# A nanobody against a CYTH domain-containing protein

The surface this nanobody covers on its target, a CYTH domain-containing protein, is a stretch of β-strands and the loops beside them, where acidic side chains and exposed backbone mix with small hydrophobic patches.

Target sequence: MGIEIERKYLIASAGWRDLVTATQLLRQGYLTAGSGVTVRVRTVDDRLGYITIKSGGSALARAEFEYEVPIADARQMLGYVRGAQIEKLRHLLDLPDGDWVVDEFQGRHAGLLIAEVELESPTRKLDLPDWLGDEVTGDPQYYNSSLAMLVGGEI

Starting nanobody: QVQLQESGGGLVQAGGSLRLSCAASGSVSSILTMGWYRQAPGKLRELVAAITRGGMTVYADSVKGRFTISRDNAKNTVYLQMNSLKAEDTAVYYCNARAFEDYKLHRYWGQGTQVTVSS

In silico complex, binder last:
Amino acid sequence: MGIEIERKYLIASAGWRDLVTATQLLRQGYLTAGSGVTVRVRTVDDRLGYITIKSGGSALARAEFEYEVPIADARQMLGYVRGAQIEKLRHLLDLPDGDWVVDEFQGRHAGLLIAEVELESPTRKLDLPDWLGDEVTGDPQYYNSSLAMLVGGEI
Amino acid sequence: QVQLQESGGGLVQAGGSLRLSCAASGSVSSILTMGWYRQAPGKLRELVAAITRGGMTVYADSVKGRFTISRDNAKNTVYLQMNSLKAEDTAVYYCNARAFEDYKLHRYWGQGTQVTVSS
């Protein structure tokens, strides 16, 4: 809640798999589409539900407001999303220099892996793991909201 | 919930040594990474060193070769051995733990311990 500071990377190799300590199933979708402020519904392991409002902000830092909602409401709201639902496994990694996850997309985007790290400062230096690929922070192609809209009606 | 209790801070002359300790209690099985941050007056809190459950470490460039982080997983305790202390090491040192509980990643902080290095 407040300002989210994060960086995103593609994955070049499988070294991250040995670092996984927990995995969550995320299902999510967007009640609003396009540029500007987004409203996202998300369930975690079909047990917790969230509504998240994010600003259009900068590539690195965005205002974020997240509220837990009843899981039954979240499930129902997932039926109202624009575009497609996103399903992904979020793997939490045990690395010393940030809150790292690897998102392993399922369904229509199967094969896509994105690493994310949440940081306390936009200027924080990181020792980047050798399994990372290119940094894609701020690239709209890899926003979850964009991925949800790209698959609308295909296949 | 995780509680962190720090010890070992104090006043020391430049060139001297201190050892900080931080013991975790509560839901300790959920703890992943433990570490130390520091904050000098008027500055942002910065990472000093961190260590994972598996023993991987990271150090700030300003402390490499002088500070050593270690961890006793059986005691849920992290240590920071600080050697060759300099005046610029003067700060409040905070223990930090990253834990996964209730389907969320949480960060826990100690209350801080003052380290003062005199010339």

Numbering is sequential along each chain, not an antibody scheme. The binder's CDR2 lies against the target's D94–P96 loop, while CDR3 reaches target L92, D99 and Q24. All structures and effects here come from computation, not experiment. Each candidate is built from and compared with the best design so far, the parent.

## T57A/R98A

The T57A/R98A candidate is predicted to bind worse than the parent. Binder T57 only grazes target P96, but R98 in CDR3 forms a salt bridge with target D99 and hydrogen-bonds to the L93 and G98 backbone. The candidate has no reliable pose. I suspect the missing arginine, though the pair cannot prove it.

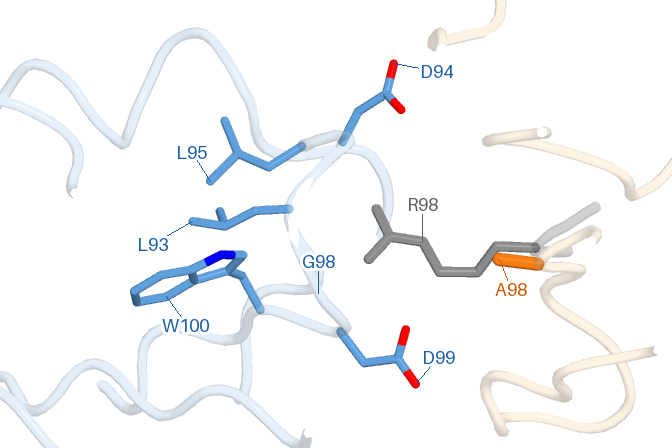
R98A near target L93, G98 and D99, with the old side chain gray, the new one orange and target residues blue. Throughout, dashed lines are the polar contacts of just the one model drawn; some don't hold up in repeat predictions, and the text doesn't count them.

## R98L

Grafting R98L alone onto the parent loosens its predicted grip. Again no dependable pose emerges. Leucine offers bulk without charge or side-chain hydrogen bonds, so the site probably needs arginine's polar tip.

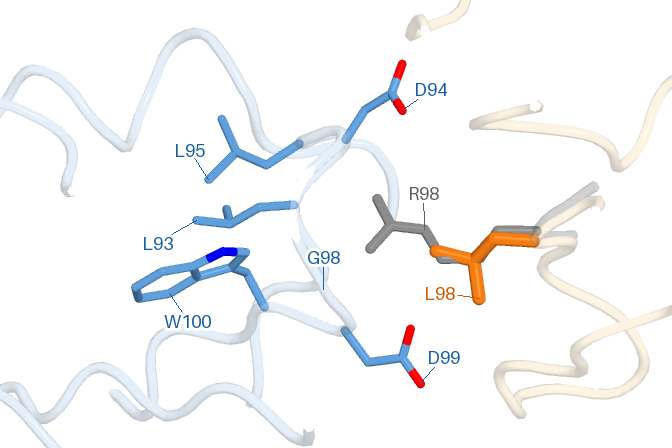
R98L beside target L93, G98 and D99.

## L32V

Per the model, L32V probably leaves recognition of the target intact. In CDR1, leucine rests against target T21, whereas the shorter valine merely brushes D94. Hydrogen bonds shift nearby with no net benefit, suggesting the T21 contact matters little. The parent stays.

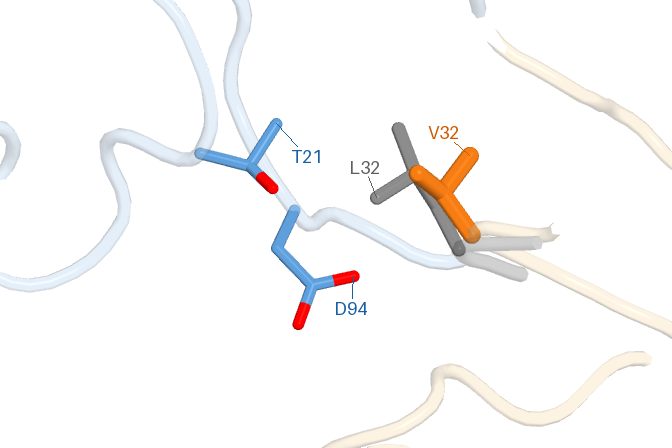
L32V with target T21 and D94.

## T52A

T52A is computed to boost affinity, and becomes the parent. Alanine touches the same target residues as threonine: D94, L95 and P96. Binder G54 gains a backbone hydrogen bond to D94 as T33 loses its own, and R98 picks up the target's L95 backbone. The smaller side chain may let CDR2 settle closer to the loop.

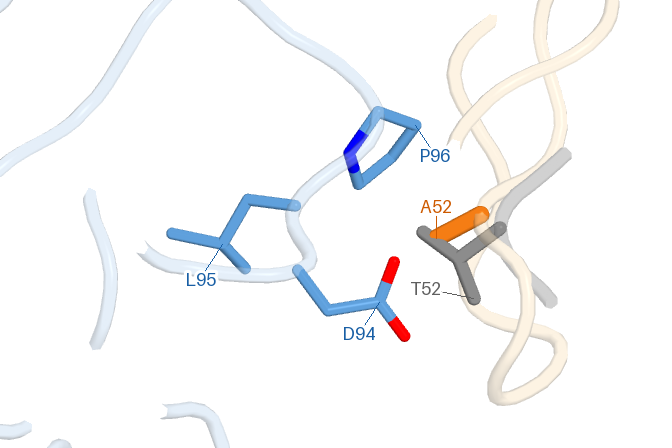
T52A against target D94, L95 and P96.

## R53K/L105V

The R53K/L105V candidate is a better predicted binder, and both changes carry forward. Position 53 holds target D94 through its backbone, which lysine preserves. In CDR3, L105 leans on target D99 in the parent, while valine meets L92, a more natural hydrophobic partner. Binder L32 also reaches L92, T33 bonds to the target's L95 backbone, and framework D61 pairs with target K125. Neither change can claim sole credit.

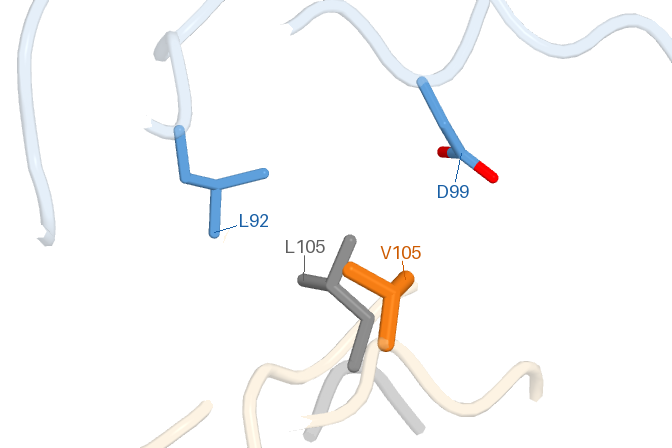
L105V near target L92 and D99.

## A52T/M56L

Grafting A52T/M56L onto the parent greatly loosens its modelled grip. Threonine keeps alanine's neighbours but restores bulk that was unfavorable earlier. Methionine at 56 lies against target L95 and P96, whereas branched leucine only skims them. Both changes may spoil CDR2's fit.

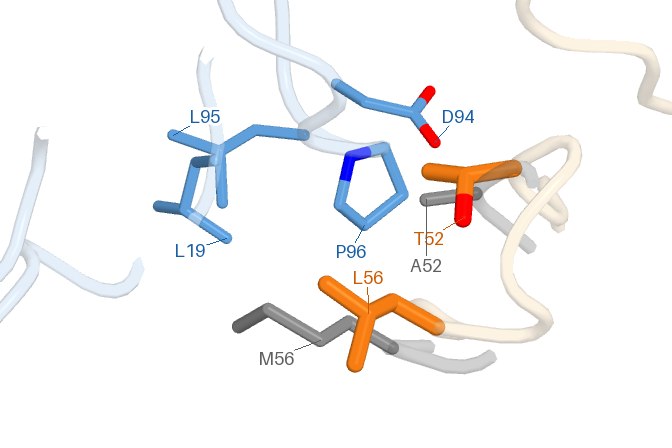
A52T/M56L with target L19, D94, L95 and P96.

## R98T

Per the model, R98T probably impairs recognition severely. The parent's arginine bonds to the backbone of target L95, P96 and G98 and pairs with D99. With threonine, no trustworthy pose is found. It is polar, but presumably too short to span this loop, and it lacks the charge.

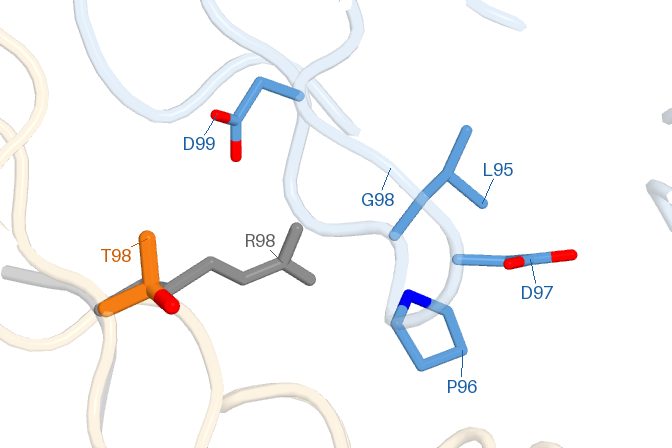
R98T laid onto the parent's pose, beside target L95, P96, G98 and D99.

## R98T/F100D

R98T/F100D sharply lowers predicted affinity. Besides losing the arginine, it replaces a CDR3 ring covering target A22 and L92 with a carboxylate, and the pose is again uncertain. Since R98T does such damage alone, we learn little about F100D.

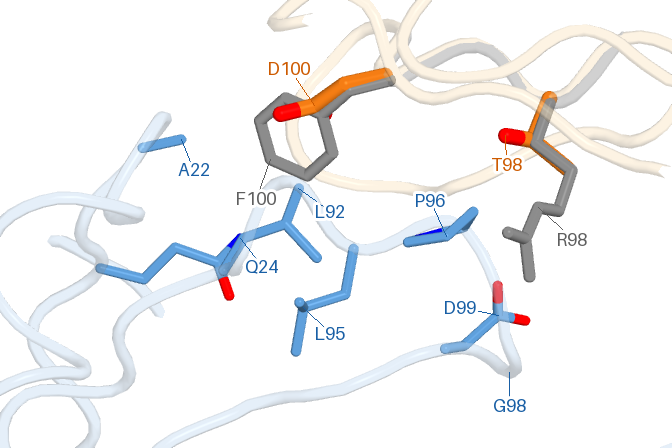
R98T/F100D laid onto the parent's pose, near target A22, L92 and D99.

## Y103H/V105H

The Y103H/V105H candidate is expected to bind about as well as the parent, which stays. Binder Y103 contacts target Q24, V44, D45, R47 and L48; histidine instead hydrogen-bonds to R42 and E66 and lies against Y50. H105 touches target D99 as well as L92. Binder K104 gains a salt bridge to target E64, while D61 loses its bridge. CDR3 seems to trade one comparable arrangement for another.

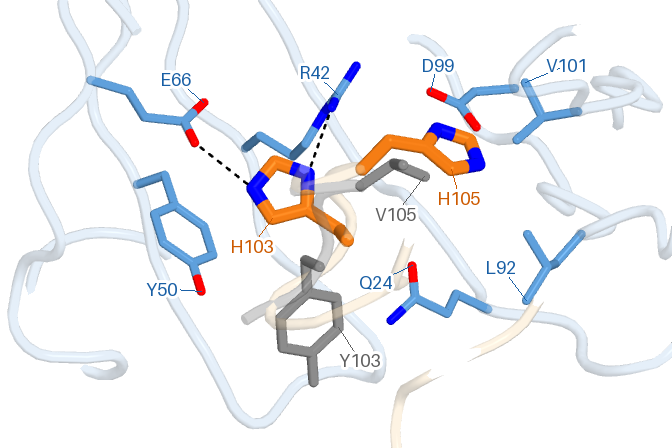
Y103H/V105H, with the parent laid onto the new pose, near target Q24, R42, Y50, E66, L92 and D99.

## K53R/R107Y

Adding K53R/R107Y weakens the predicted grip substantially. Position 53 keeps its backbone bond to target D94. At the end of CDR3, however, tyrosine gives up arginine's salt bridge with target D99 and hardly reaches D99 or E118. Binder D61 also loses its bridge. Removing positive charge beside acidic residues is the likelier cause, though K53R may contribute.

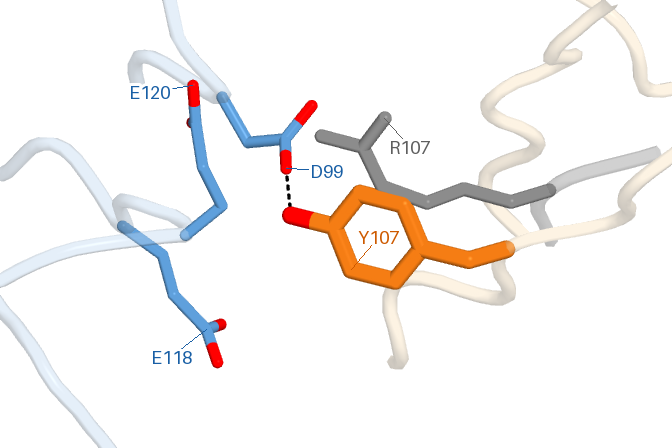
R107Y near target D99, E118 and E120.

## F100L

F100L probably leaves recognition intact in the model, and is not kept. Leucine loses target A22 but still covers L92, while binder Y103 gains contacts with target R42 and E66. A hydrophobic side chain seems sufficient here, with or without a ring.

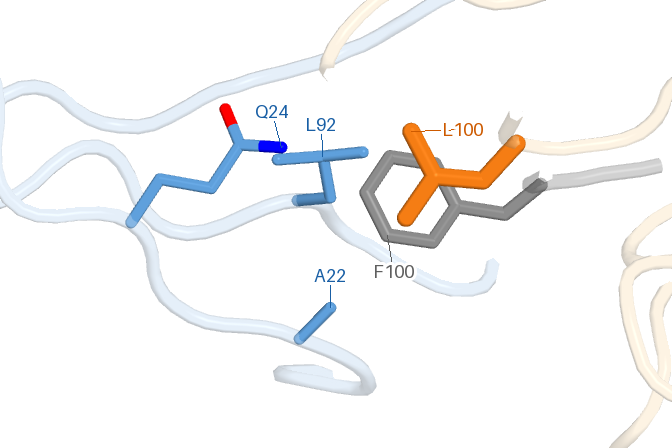
F100L with target A22, Q24 and L92.

## G54K/V105L

Per the model, G54K/V105L probably lowers affinity. Lysine keeps glycine's backbone bond to target D94. Leucine at 105 returns to target D99, and both it and binder L32 lose L92; a new salt bridge from binder R107 to target E120 does not compensate. This fits a preference for valine over leucine, but losing glycine's flexibility could also matter.

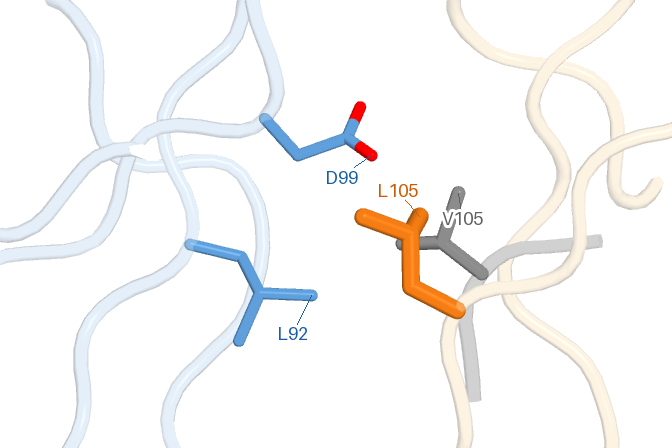
V105L beside target L92 and D99.

## F100N/Y103M

The F100N/Y103M candidate is computed to be a worse binder than the parent. Asparagine still touches target L92 but loses A22. Methionine lies against target Q24 and L92, without tyrosine's hydrogen bonds to Q24 and R47. A polar group on a hydrophobic patch and the lost bonds are both plausible costs.

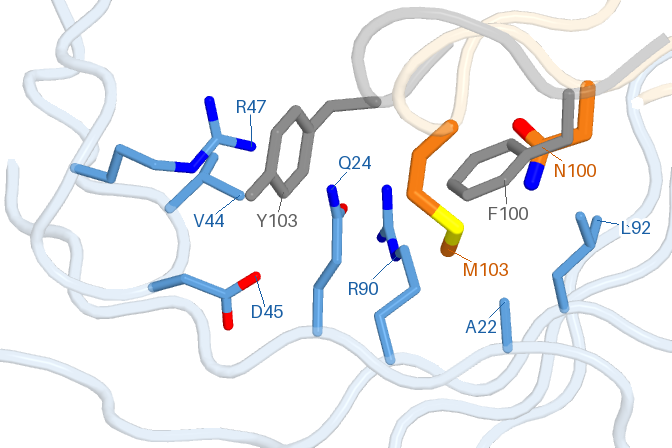
F100N/Y103M near target A22, Q24, R47 and L92.

## T33L/A52N

Grafting on T33L/A52N loosens the predicted grip a great deal. In the parent, CDR1's T33 hydrogen-bonds to the target's L95 backbone and A52 fits against D94–P96. The candidate cannot be placed with confidence. Leucine has no hydroxyl and both replacements are larger, so crowding or lost bonding may be responsible.

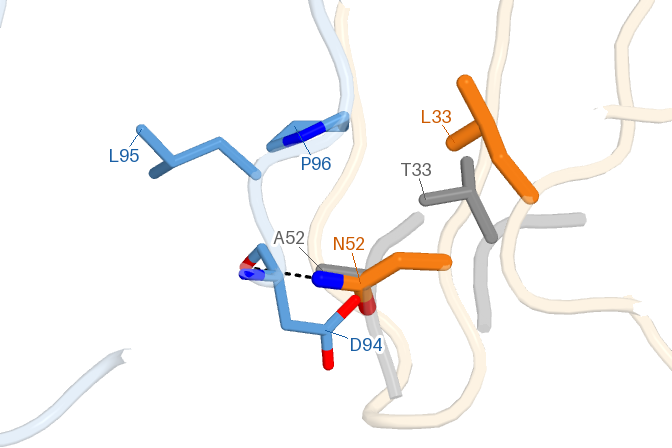
T33L/A52N against target D94, L95 and P96.

## T57M

Modelled recognition is essentially unchanged by T57M, so the parent stays. Threonine and methionine both only graze target P96, suggesting that this CDR2 side chain contributes little.

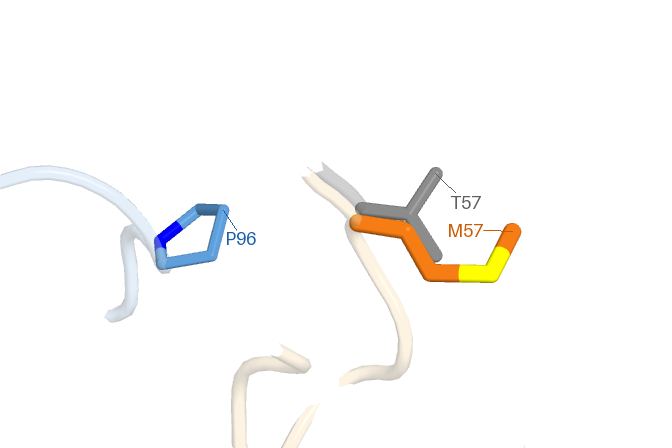
T57M near target P96.

## T57I/Y103Q

T57I/Y103Q probably does not alter computed affinity, and is not kept. Isoleucine remains peripheral to target P96. Glutamine keeps the backbone bond to target Q24 and hydrogen-bonds to D45, in place of tyrosine's broader contacts, while binder K104 pairs with target E68. Position 103 appears to accept varied hydrogen-bonding side chains.

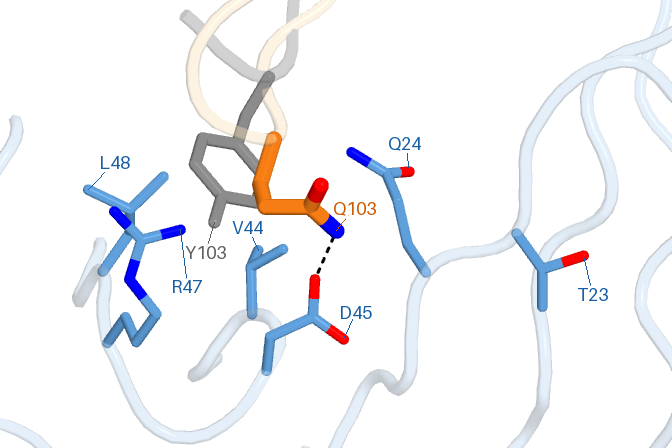
Y103Q with target Q24, V44, D45, R47 and L48.

## M56R/H106E

The M56R/H106E candidate is predicted to bind better, and becomes the parent. Methionine contacts target L95 and P96; arginine lies against L19 and P96, plausibly using its long aliphatic stem. Neither residue at 106 touches the target steadily. Binder D102 gains a salt bridge with target R47 and a backbone bond to Q24, although L32, T33 and A50 lose contacts. The contacts do not reveal which change drives the gain.

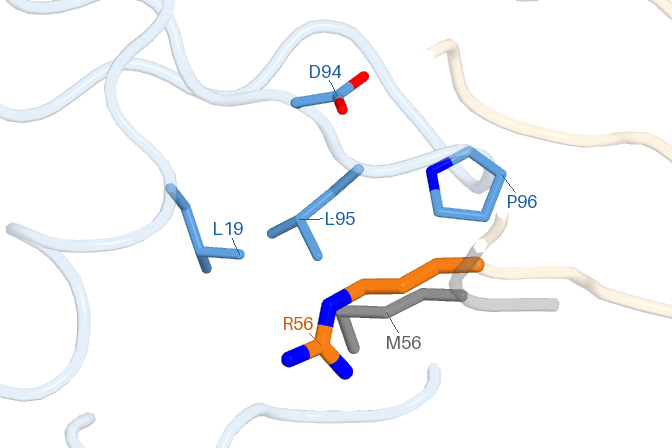
M56R beside target L19, D94, L95 and P96.

## K53S/G54P

K53S/G54P loosens the modelled grip drastically. Both parent residues hydrogen-bond to target D94 through their backbone, and the candidate has no credible pose. Proline lacks an amide hydrogen and constrains the turn, making it the stronger suspect, though serine is not tested alone.

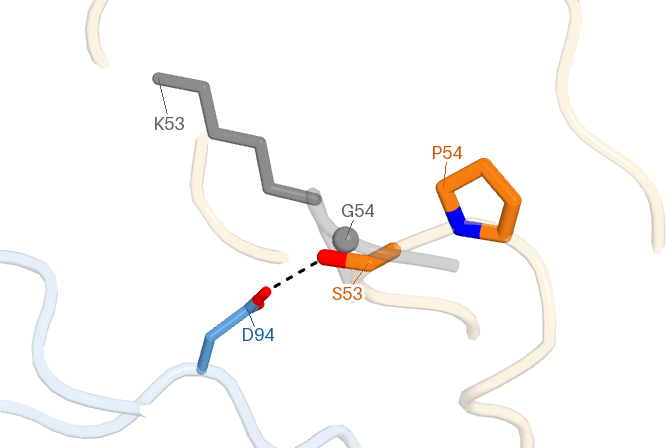
K53S/G54P next to target D94.

## The resulting design

The best design carries T52A/R53K/M56R/L105V/H106E. It is predicted to bind far better than the start, with a confidently modelled interface.

Final sequence: QVQLQESGGGLVQAGGSLRLSCAASGSVSSILTMGWYRQAPGKLRELVAAIAKGGRTVYADSVKGRFTISRDNAKNTVYLQMNSLKAEDTAVYYCNARAFEDYKVERYWGQGTQVTVSS

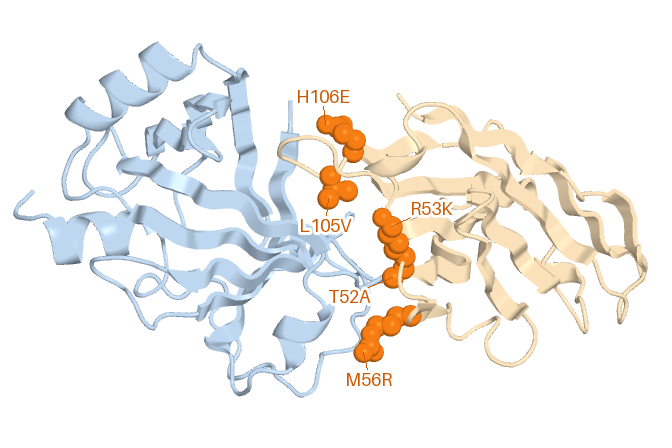
The final complex, with the target pale blue, the binder pale orange and side chains that differ from the start as orange spheres.

## What this target wants

Above all, the predictions favor positive charge facing target D99. Binder R98 pairs with it and bonds to the adjoining backbone, and every replacement tried loses a reliable pose. Binder R107 bridges target D99 and E120, and also looks worth keeping.

Against target D94–P96, they favor a close-fitting CDR2: small alanine at 52, a backbone at 53 and 54 free to bond to D94, and a long side chain such as arginine at 56. Extra bulk at 52 and proline at 54 appear only in much weaker candidates.

Over target L92, the predictions favor hydrophobic phenylalanine or leucine at binder 100. Valine at 105 accompanies better results than leucine, though it finally rests against target D99, so its advantage is not securely explained. The tip of CDR3 suits polar chemistry: binder D102 meets target R47, K104 meets E64 and E66, and 103 accepts tyrosine, histidine or glutamine in the combinations tried. Binder positions 32 and 57 tolerate the changes tested, with no predicted gain.